# Reading a nanobody interface with a HicB antitoxin

The starting design is a 119-residue nanobody that sits across the strands and a neighbouring helix of its target, a type II toxin-antitoxin system HicB family antitoxin from Microcystis.

Target sequence: MNPTTDDFNGFSINIFQDEERDWIAYLVEMPSVSAFADSPQTALNQLILAWEGVKESYRQHGEEIPHLAMTKN

Starting design: EVQLVESGGGVVQPGGSLRLSCAASGFNLGYYYLYWYRQAAGIERELIASIYINDKADYVDSVKGRFTISRDNSENTMYLQMNSLRAEDTGLYYCATVLLIDNEFRKVWGQGTLVTVSS

The two are predicted to dock like this:
């Protein structure tokens, strides 16, 4: 089961360990939404919080929250 | 050039307060997840607070209720207000972020600012 993908409006998640043993998590198609931590679970949790912040920013401005499936227009 | 520079460290008695600053240059800090870490002598660097888009913050248990992270996007600066300081808060305090630079994710760290809590 891959539960975090549904929470990200179709954006893909990547998580990897860098050369300094930190874990970097990011949205592949929107990589400014990113985080790092000393464990993969913490990095993913931070990415989830970053995505929630992005969604809240769009809602506060009255805009439709981005999703990958593209244009329905 | 992408850079973070910490300031505001110093010597304070237990129970005292300090406010740390983290000034960013070369990028707009308002678009990124930002972190405060600290490092005591002989110990690995530890995350203590983070702030993300929309200014929501998270803290480790040992600093909750005592430390407040914030930022001022017009000054391109992040802050850490530290209250009720304890001897175990002594250490070198760093700010950090992660950016995509030249198609690679790069962690950006400041040089650190020293906080000493002693009577």
């Amino acid at each position: 089961m891959n539960p975090t993908t549904d929470d990200f409006n179709g954006f893909s998640i990547n998580i990897f360990q860098d050369e300094e043993r930190d874990w970097i998590a990011y949205l592949v198609e929107m990589p400014s939404v990113s985080a790092f931590a000393d464990s993969p679970q913490t990095a993913l949790n931070q990415l989830i919080l970053a995505w929630e912040g992005v969604k809240e920013s769009y809602r506060q401005h009255g805009e439709e929250i981005p999703h990958l499936a593209m244009t329905k227009n | 050039e992408v850079q973070l520079v910490e300031s505001g460290g110093g010597v304070v008695q237990p129970g005292g307060s300090l406010r740390l600053s983290c000034a960013a240059s070369g990028f707009n800090l308002g678009y990124y997840y930002l972190y405060w870490y600290r490092q005591a002598a002989g110990i690995e660097r530890e995350l203590i607070a983070s702030i993300y888009i929309n200014d929501k913050a998270d803290y480790v248990d040992s600093v909750k209720g005592r430390f407040t992270i914030s930022r001022d996007n017009s000054e391109n600066t992040m802050y850490l207000q530290m209250n009720s300081l304890r001897a175990e808060d002594t250490g070198l305090y760093y700010c950090a972020t992660v950016l995509l630079i030249d198609n690679e994710f790069r962690k950006v760290w400041g040089q650190g600012t020293l906080v000493t809590v002693s009577s």

All structures and binding outcomes here are computed, and none is measured. Residues are numbered sequentially along each chain, without an antibody numbering scheme.

The target's F36 is surrounded by the binder's Y35, Y37, A96, V98, K107 and W109. CDR1 and CDR2 lean on the target's helix, while CDR3 covers the strands and reaches an acidic patch. Each variant is ranked against the parent sequence, meaning the best design so far.

## The strand face and its acidic patch

Which direction does predicted binding move with Y33I and K107Y?

Prediction: Sharply downward. In the parent, Y33 of CDR1 rests on the target's Q46 and A50, and K107 of CDR3 forms salt bridges with its D18, E20 and D22. The variant has no reliable pose. Losing the positive charge is a plausible cause, though neither substitution is tested alone.

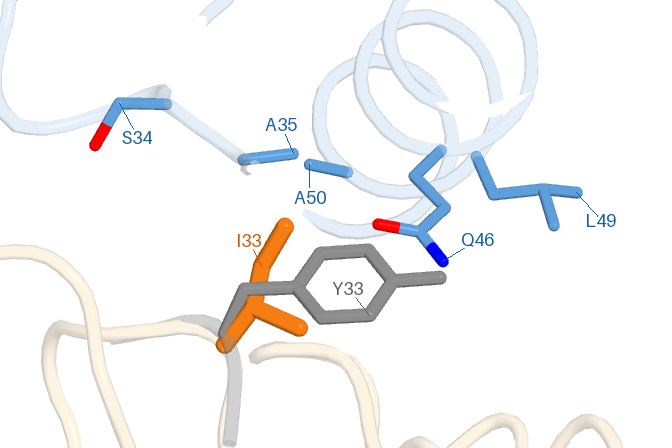
Y33I, laid onto the parent's pose, with the old side chain gray, the new one orange and target residues including Q46 and A50 blue. Here and below, any dashes link polar atoms that lie close in one sampled model; the text goes by what most predictions agree on, which may be fewer bonds.

Imagine a binder that differs from the parent only by T97R and F105V. How would its modelled affinity compare?

Prediction: Much lower. In CDR3, T97 only grazes the target's F36, whereas F105 lies on a hydrophobic patch made by the target's F16, I24, Y26 and P31. Valine may cover too little of it, or arginine may fit poorly; the variant cannot be placed well enough to tell.

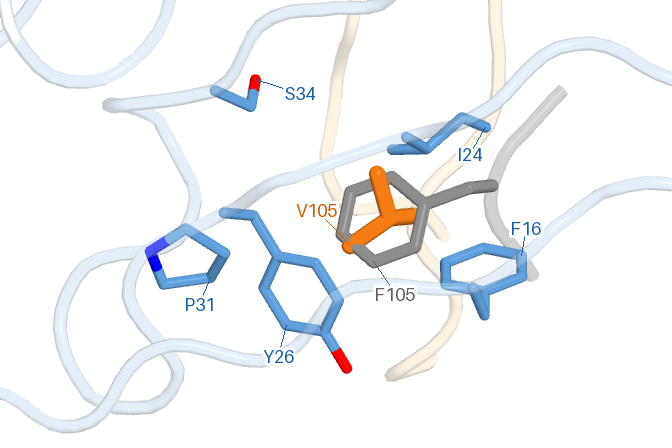
F105V beside the target's F16, I24, Y26 and P31.

If we introduce Y35L and F105W, does predicted binding go down?

Prediction: Yes, it drops. Y35 of CDR1 hydrogen-bonds to the target's Q46 and to the backbone of its F36. A leucine side chain can make neither bond, and tryptophan may crowd the hydrophobic patch, but the new arrangement is uncertain.

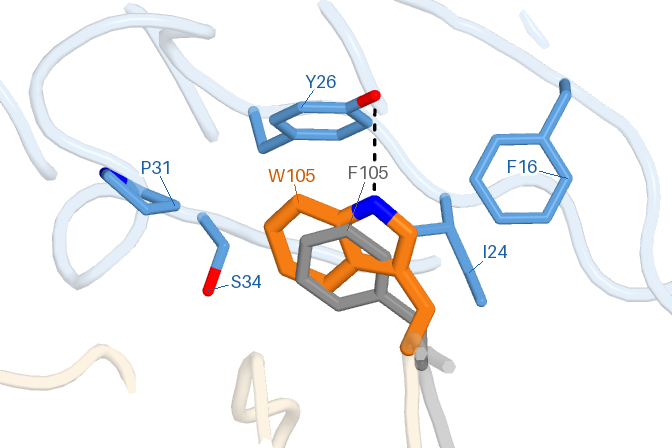
F105W with the target's F16, I24, Y26 and P31.

In which direction do Y33S and A96K push computed binding?

Prediction: Downward. Serine removes the ring that meets the target's helix, and lysine puts a long, charged chain where the binder's small A96 touches target F36. Either could be costly, and no dependable pose emerges to separate them.

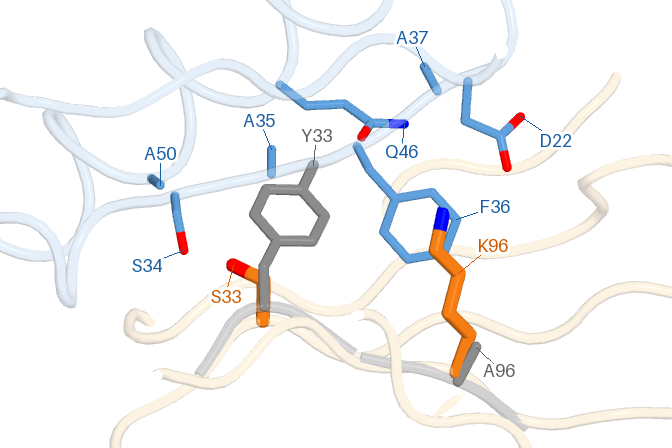
Y33S and A96K, laid onto the parent's pose, near the target's F36, Q46 and A50.

Do Y52H and V98M give the target a stronger predicted partner?

Prediction: No, a weaker one. Y52 of CDR2 lies against the target's L49 and A50, while V98 of CDR3 nestles among its I24, S34, A35 and F36. The variant's placement is unresolved, but methionine may be too long for a space that suits compact valine.

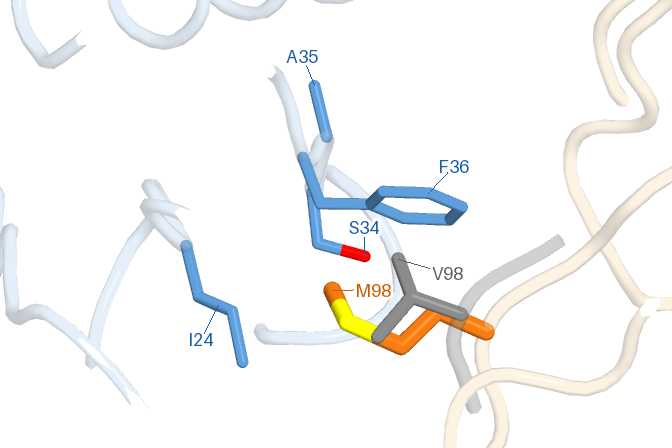
V98M among the target's I24, S34, A35 and F36.

Is the variant with A96S and L100A expected to bind worse than the parent?

Prediction: Yes, worse. The binder's A96 and L100 make nonpolar contacts with the target's F36 and P31, respectively. Making one polar and shortening the other could weaken that packing, although there is no trustworthy pose to confirm it.

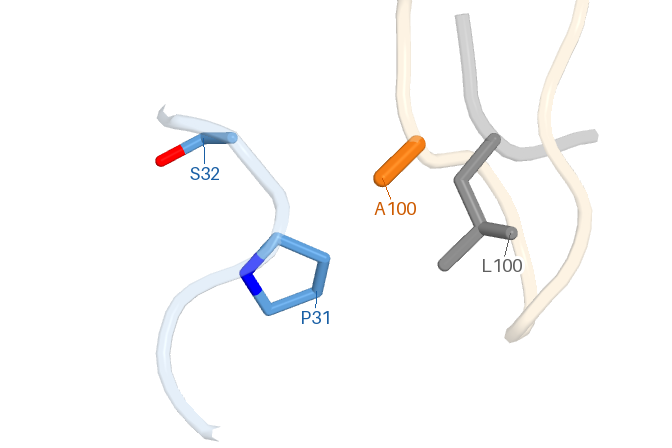
L100A near the target's P31 and S32.

## CDR1 and the surface around target F36

Which way does modelled binding move with Y35Q and F105L?

Prediction: Downward. The binder gives up two aromatic rings, one against the target's F36 and Q46 and one on its hydrophobic patch. Glutamine can still hydrogen-bond and leucine is still nonpolar, so shape may matter, but their contacts cannot be assigned.

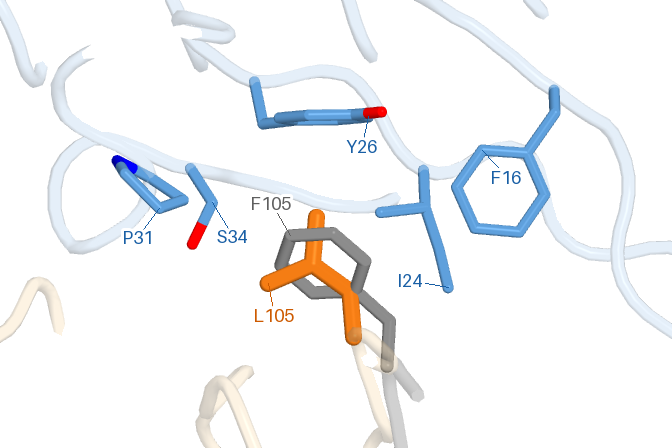
F105L beside the target's F16, I24, Y26 and P31.

Picture the parent with just Y33N and Y35F. How would its predicted affinity compare?

Prediction: Lower. Both tyrosines touch the target's Q46 in the parent. Asparagine offers less packing surface, and phenylalanine lacks the hydrogen-bonding hydroxyl. With the pose in doubt, either loss could be responsible.

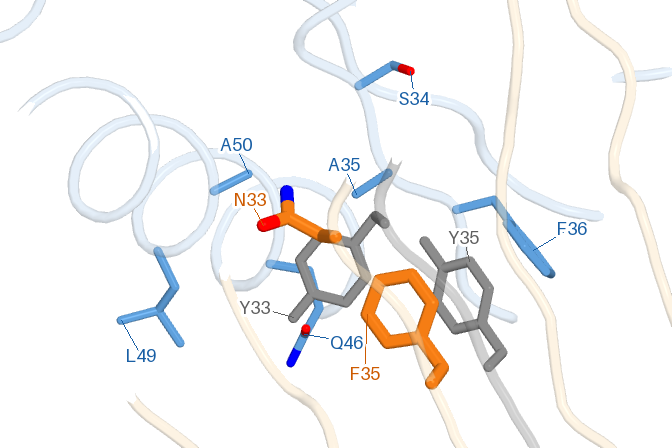
Y33N and Y35F near the target's F36, Q46 and A50.

If we make I53L and V98F, does computed binding fall?

Prediction: Yes, steeply. The binder's I53 sits against G53 of the target's helix, and leucine changes its branching without changing its size. Phenylalanine adds considerable bulk where V98 meets the strands, so crowding there seems likelier, though the variant yields no clear pose.

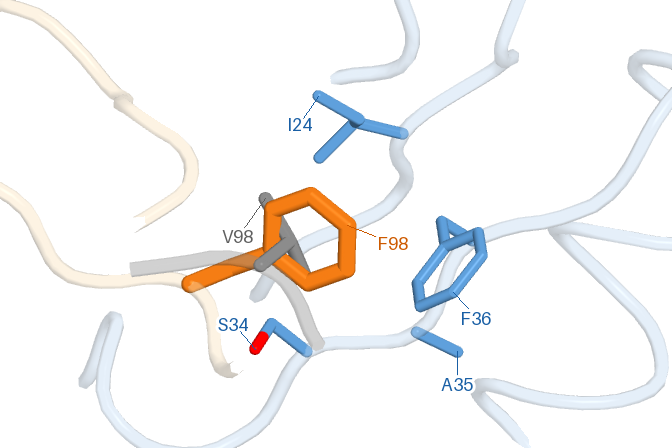
V98F with the target's I24, S34, A35 and F36.

In which direction does Y35F alone push predicted binding?

Prediction: Downward. This substitution removes only the hydroxyl that bonds to the target's Q46 and F36 backbone, and the binder can no longer be placed with confidence. In this parent, the ring alone appears to be insufficient.

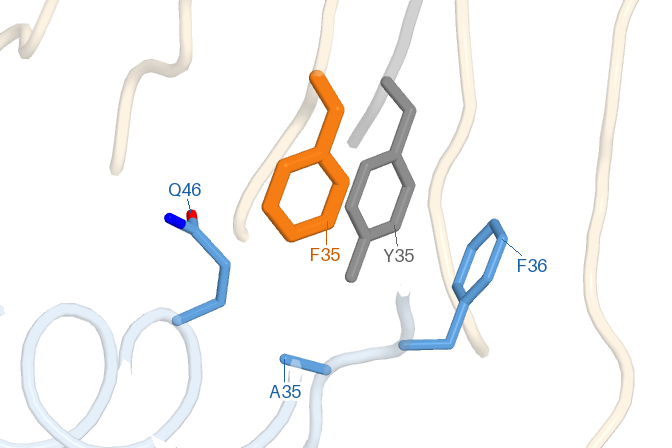
Y35F beside the target's A35, F36 and Q46.

Would Y31S with Y35H make a stronger modelled partner for the target?

Prediction: No, a weaker one. The binder's Y31 only brushes the target's S32, so it has little contact to lose. Histidine is shorter than tyrosine and may miss the hydrogen-bond partners of Y35, an inference with no firm pose behind it.

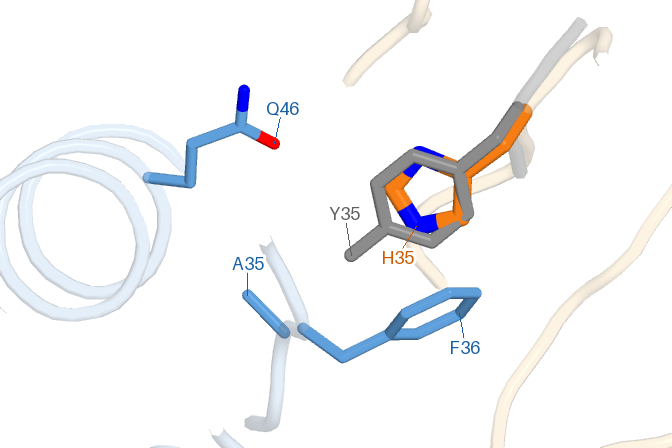
Y35H near the target's A35, F36 and Q46.

Is the variant with Y33T and F105M predicted to bind worse than the parent?

Prediction: No, it's better, and it becomes the parent sequence. T33 only skims the target's S34 and A50, where tyrosine rested on Q46 and A50. M105 keeps the target's F16, Y26 and P31 but lets go of I24. The binder's Y35 also loses both hydrogen bonds and its packing against Q46. These losses do not explain the gain, and neither substitution can take the credit alone.

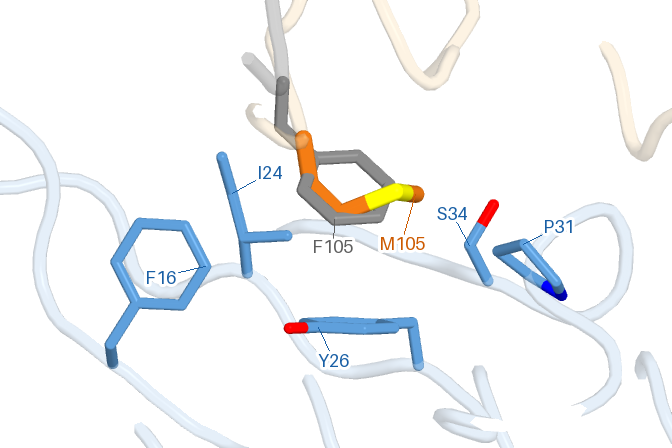
F105M with the target's F16, I24, Y26 and P31.

Which direction does computed binding move with Y35W and Y52Q?

Prediction: Upward, and both substitutions carry forward. In the parent, Y35 rests only on the target's F36. Tryptophan covers its A35 too and hydrogen-bonds to Q46, while the binder's Q52 keeps target L49 and gives up A50. The larger ring with its NH donor plausibly suits this partly polar site, though Q52 may contribute.

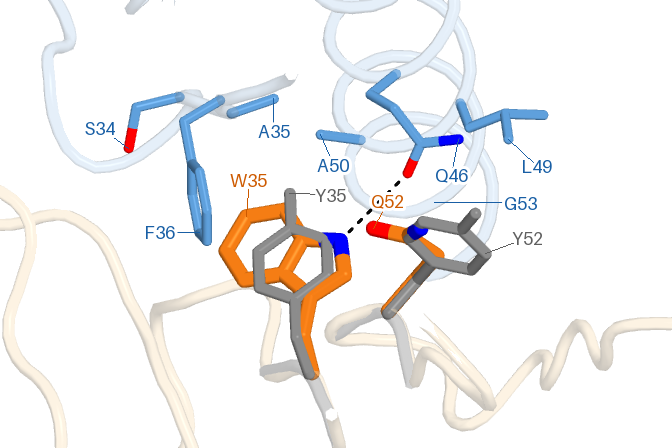
Y35W and Y52Q with the target's A35, F36, Q46, L49 and A50.

## The helix contacts and the CDR3 loop

Suppose the parent gains only I53E and D58R. How would its expected affinity compare?

Prediction: Lower. In this parent, I53 touches the target's V54 and S57; glutamate keeps only V54. R58 settles against target L49, which aspartate hardly reaches, and the binder's Q52 gains a hydrogen bond to the L49 backbone. However, W35 loses its bond to target Q46. That loss, or a charge beside nonpolar V54, may outweigh the additions.

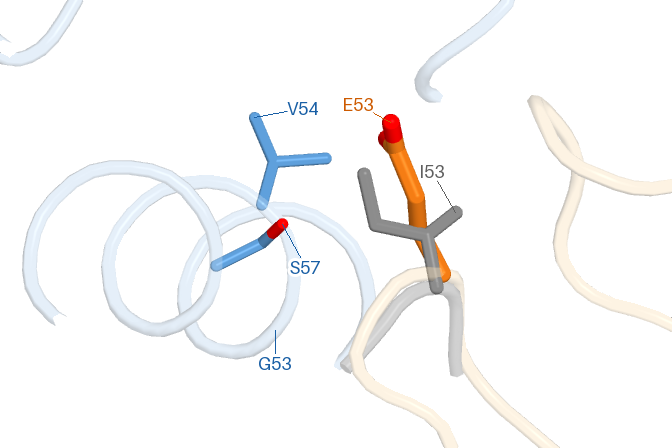
I53E beside the target's G53, V54 and S57.

If we introduce W35Y and K107F, does modelled binding go down?

Prediction: Yes, by a lot. Position 35 reverts to the smaller ring, and phenylalanine cannot replace the salt bridges from K107 to the target's D18, E20 and D22. No convincing pose results. Both variants that remove this lysine fare very poorly, which suggests its charge matters, although each carries a second substitution.

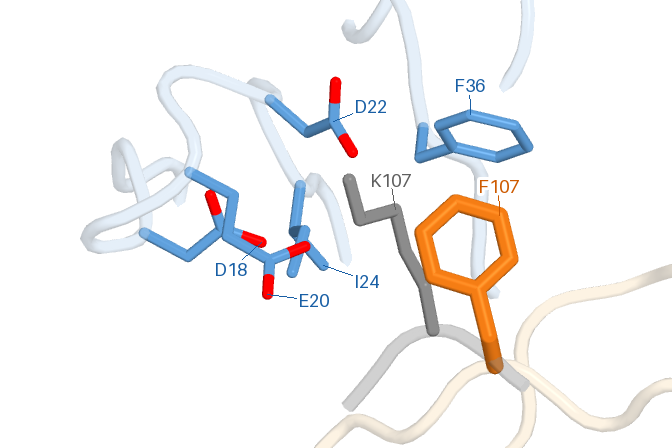
K107F near the target's D18, E20, D22 and F36.

Which way does M105Y push predicted binding?

Prediction: Downward. Tyrosine keeps methionine's contacts with the target's F16, Y26 and P31 and adds I24 and S34. The binder's W35, D58 and L100 also gain packing against target Q46, L49 and P31, respectively. The extra contacts do not explain the decline; perhaps a rigid ring with a polar tip sits less comfortably here.

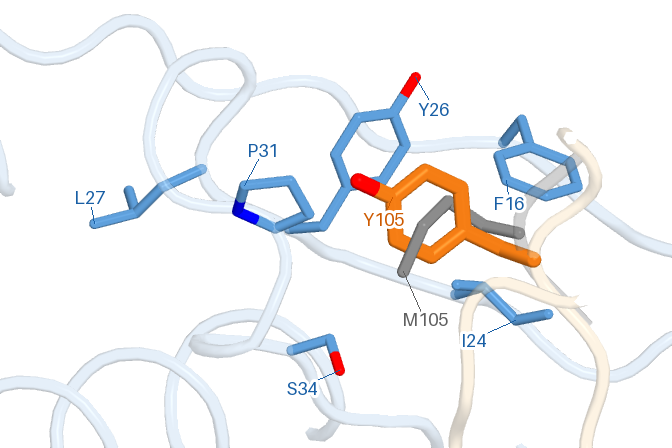
M105Y among the target's F16, I24, Y26, P31 and S34.

Do Y32F and A96L give the target a stronger computed partner?

Prediction: No, a much weaker one. The binder's F32 still meets target S32, and L96 still meets target F36. Nearby, though, W35 loses its hydrogen bond to the target's Q46, and V98 loses contact with its A35. Leucine's bulk may nudge those neighbours away, although Y32F could share the blame.

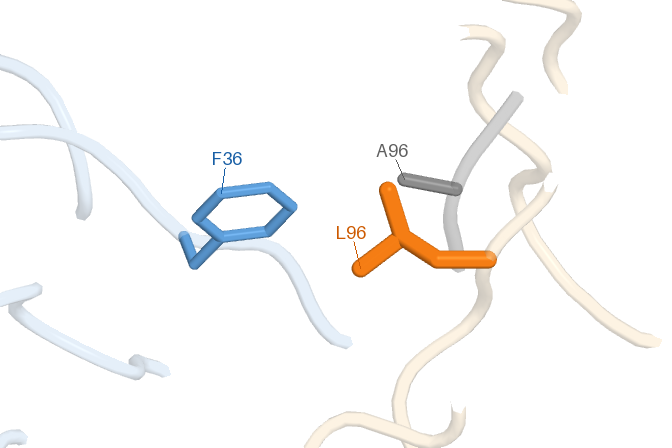
A96L beside the target's F36.

Is the variant with Y32H and M105P expected to bind worse than the parent?

Prediction: No, they're comparable, and the parent stays. H32 has no lasting contact where tyrosine touched the target's S32. P105 keeps target F16 and Y26 and trades P31 for I24, while the binder's L100 picks up P31. V98 loses a backbone hydrogen bond to target S34. The gains and losses may roughly cancel.

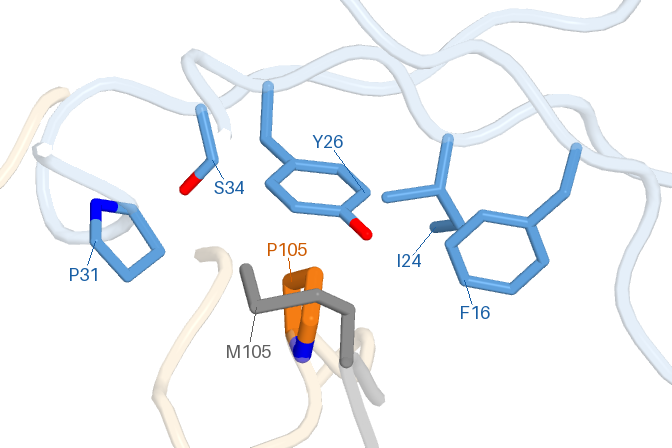
M105P with the target's F16, I24, Y26 and P31.

Which direction does predicted binding move with I53V?

Prediction: Upward, and the substitution is kept. Valine, one carbon shorter, stays against the target's V54 and no longer touches its S57. A compact nonpolar side chain may fit the helix more easily, though the contacts alone do not establish why.

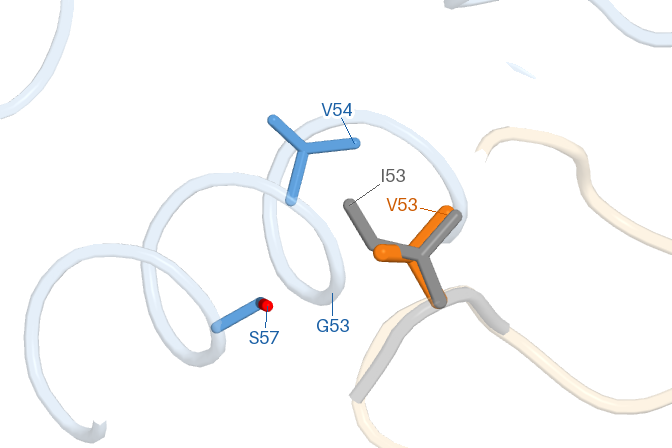
I53V beside the target's G53, V54 and S57.

## The whole interface

The best design of the series carries Y33T, Y35W, Y52Q, I53V and F105M. Its predicted binding is far better than the starting design's, and its interface is modelled with confidence.

Final design: EVQLVESGGGVVQPGGSLRLSCAASGFNLGYYTLWWYRQAAGIERELIASIQVNDKADYVDSVKGRFTISRDNSENTMYLQMNSLRAEDTGLYYCATVLLIDNEMRKVWGQGTLVTVSS

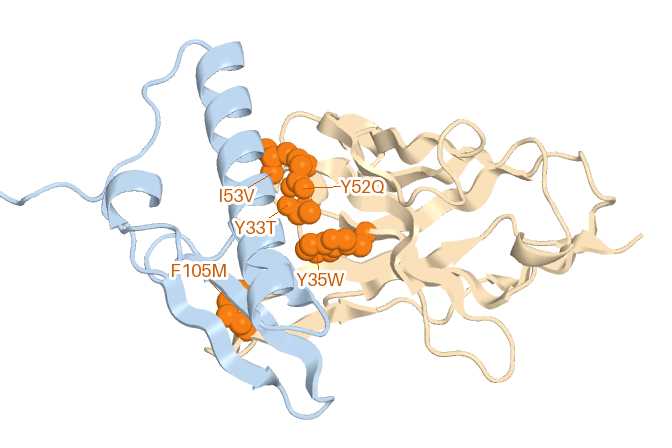
The final complex, with the target pale blue, the binder pale orange and the side chains that differ from the start as orange spheres.

## What this target wants

The predictions favor a binder that encloses the target's F36 with aromatic side chains at 35, 37 and 109 and compact nonpolar ones at 96 and 98. Tryptophan at 35, introduced alongside Q52, combines packing with a hydrogen bond to target Q46, while V98 makes a backbone hydrogen bond to target S34. Beside this core, they favor lysine at 107, facing the target's D18, E20 and D22.

Toward the edges, the favored side chains are smaller than the starting ones: valine at 53 against target V54 and, as parts of paired substitutions, threonine at 33 and glutamine at 52. At 105, methionine is preferred over tyrosine on the target's F16, Y26 and P31, and proline is tolerated alongside H32.

The predictions argue against enlarging binder positions 96 or 98, removing the charge at 107, or placing an acid at 53, though all of that evidence comes from pairs. They also caution against adding contact for its own sake, since a side chain that touches more of this target can still rank lower.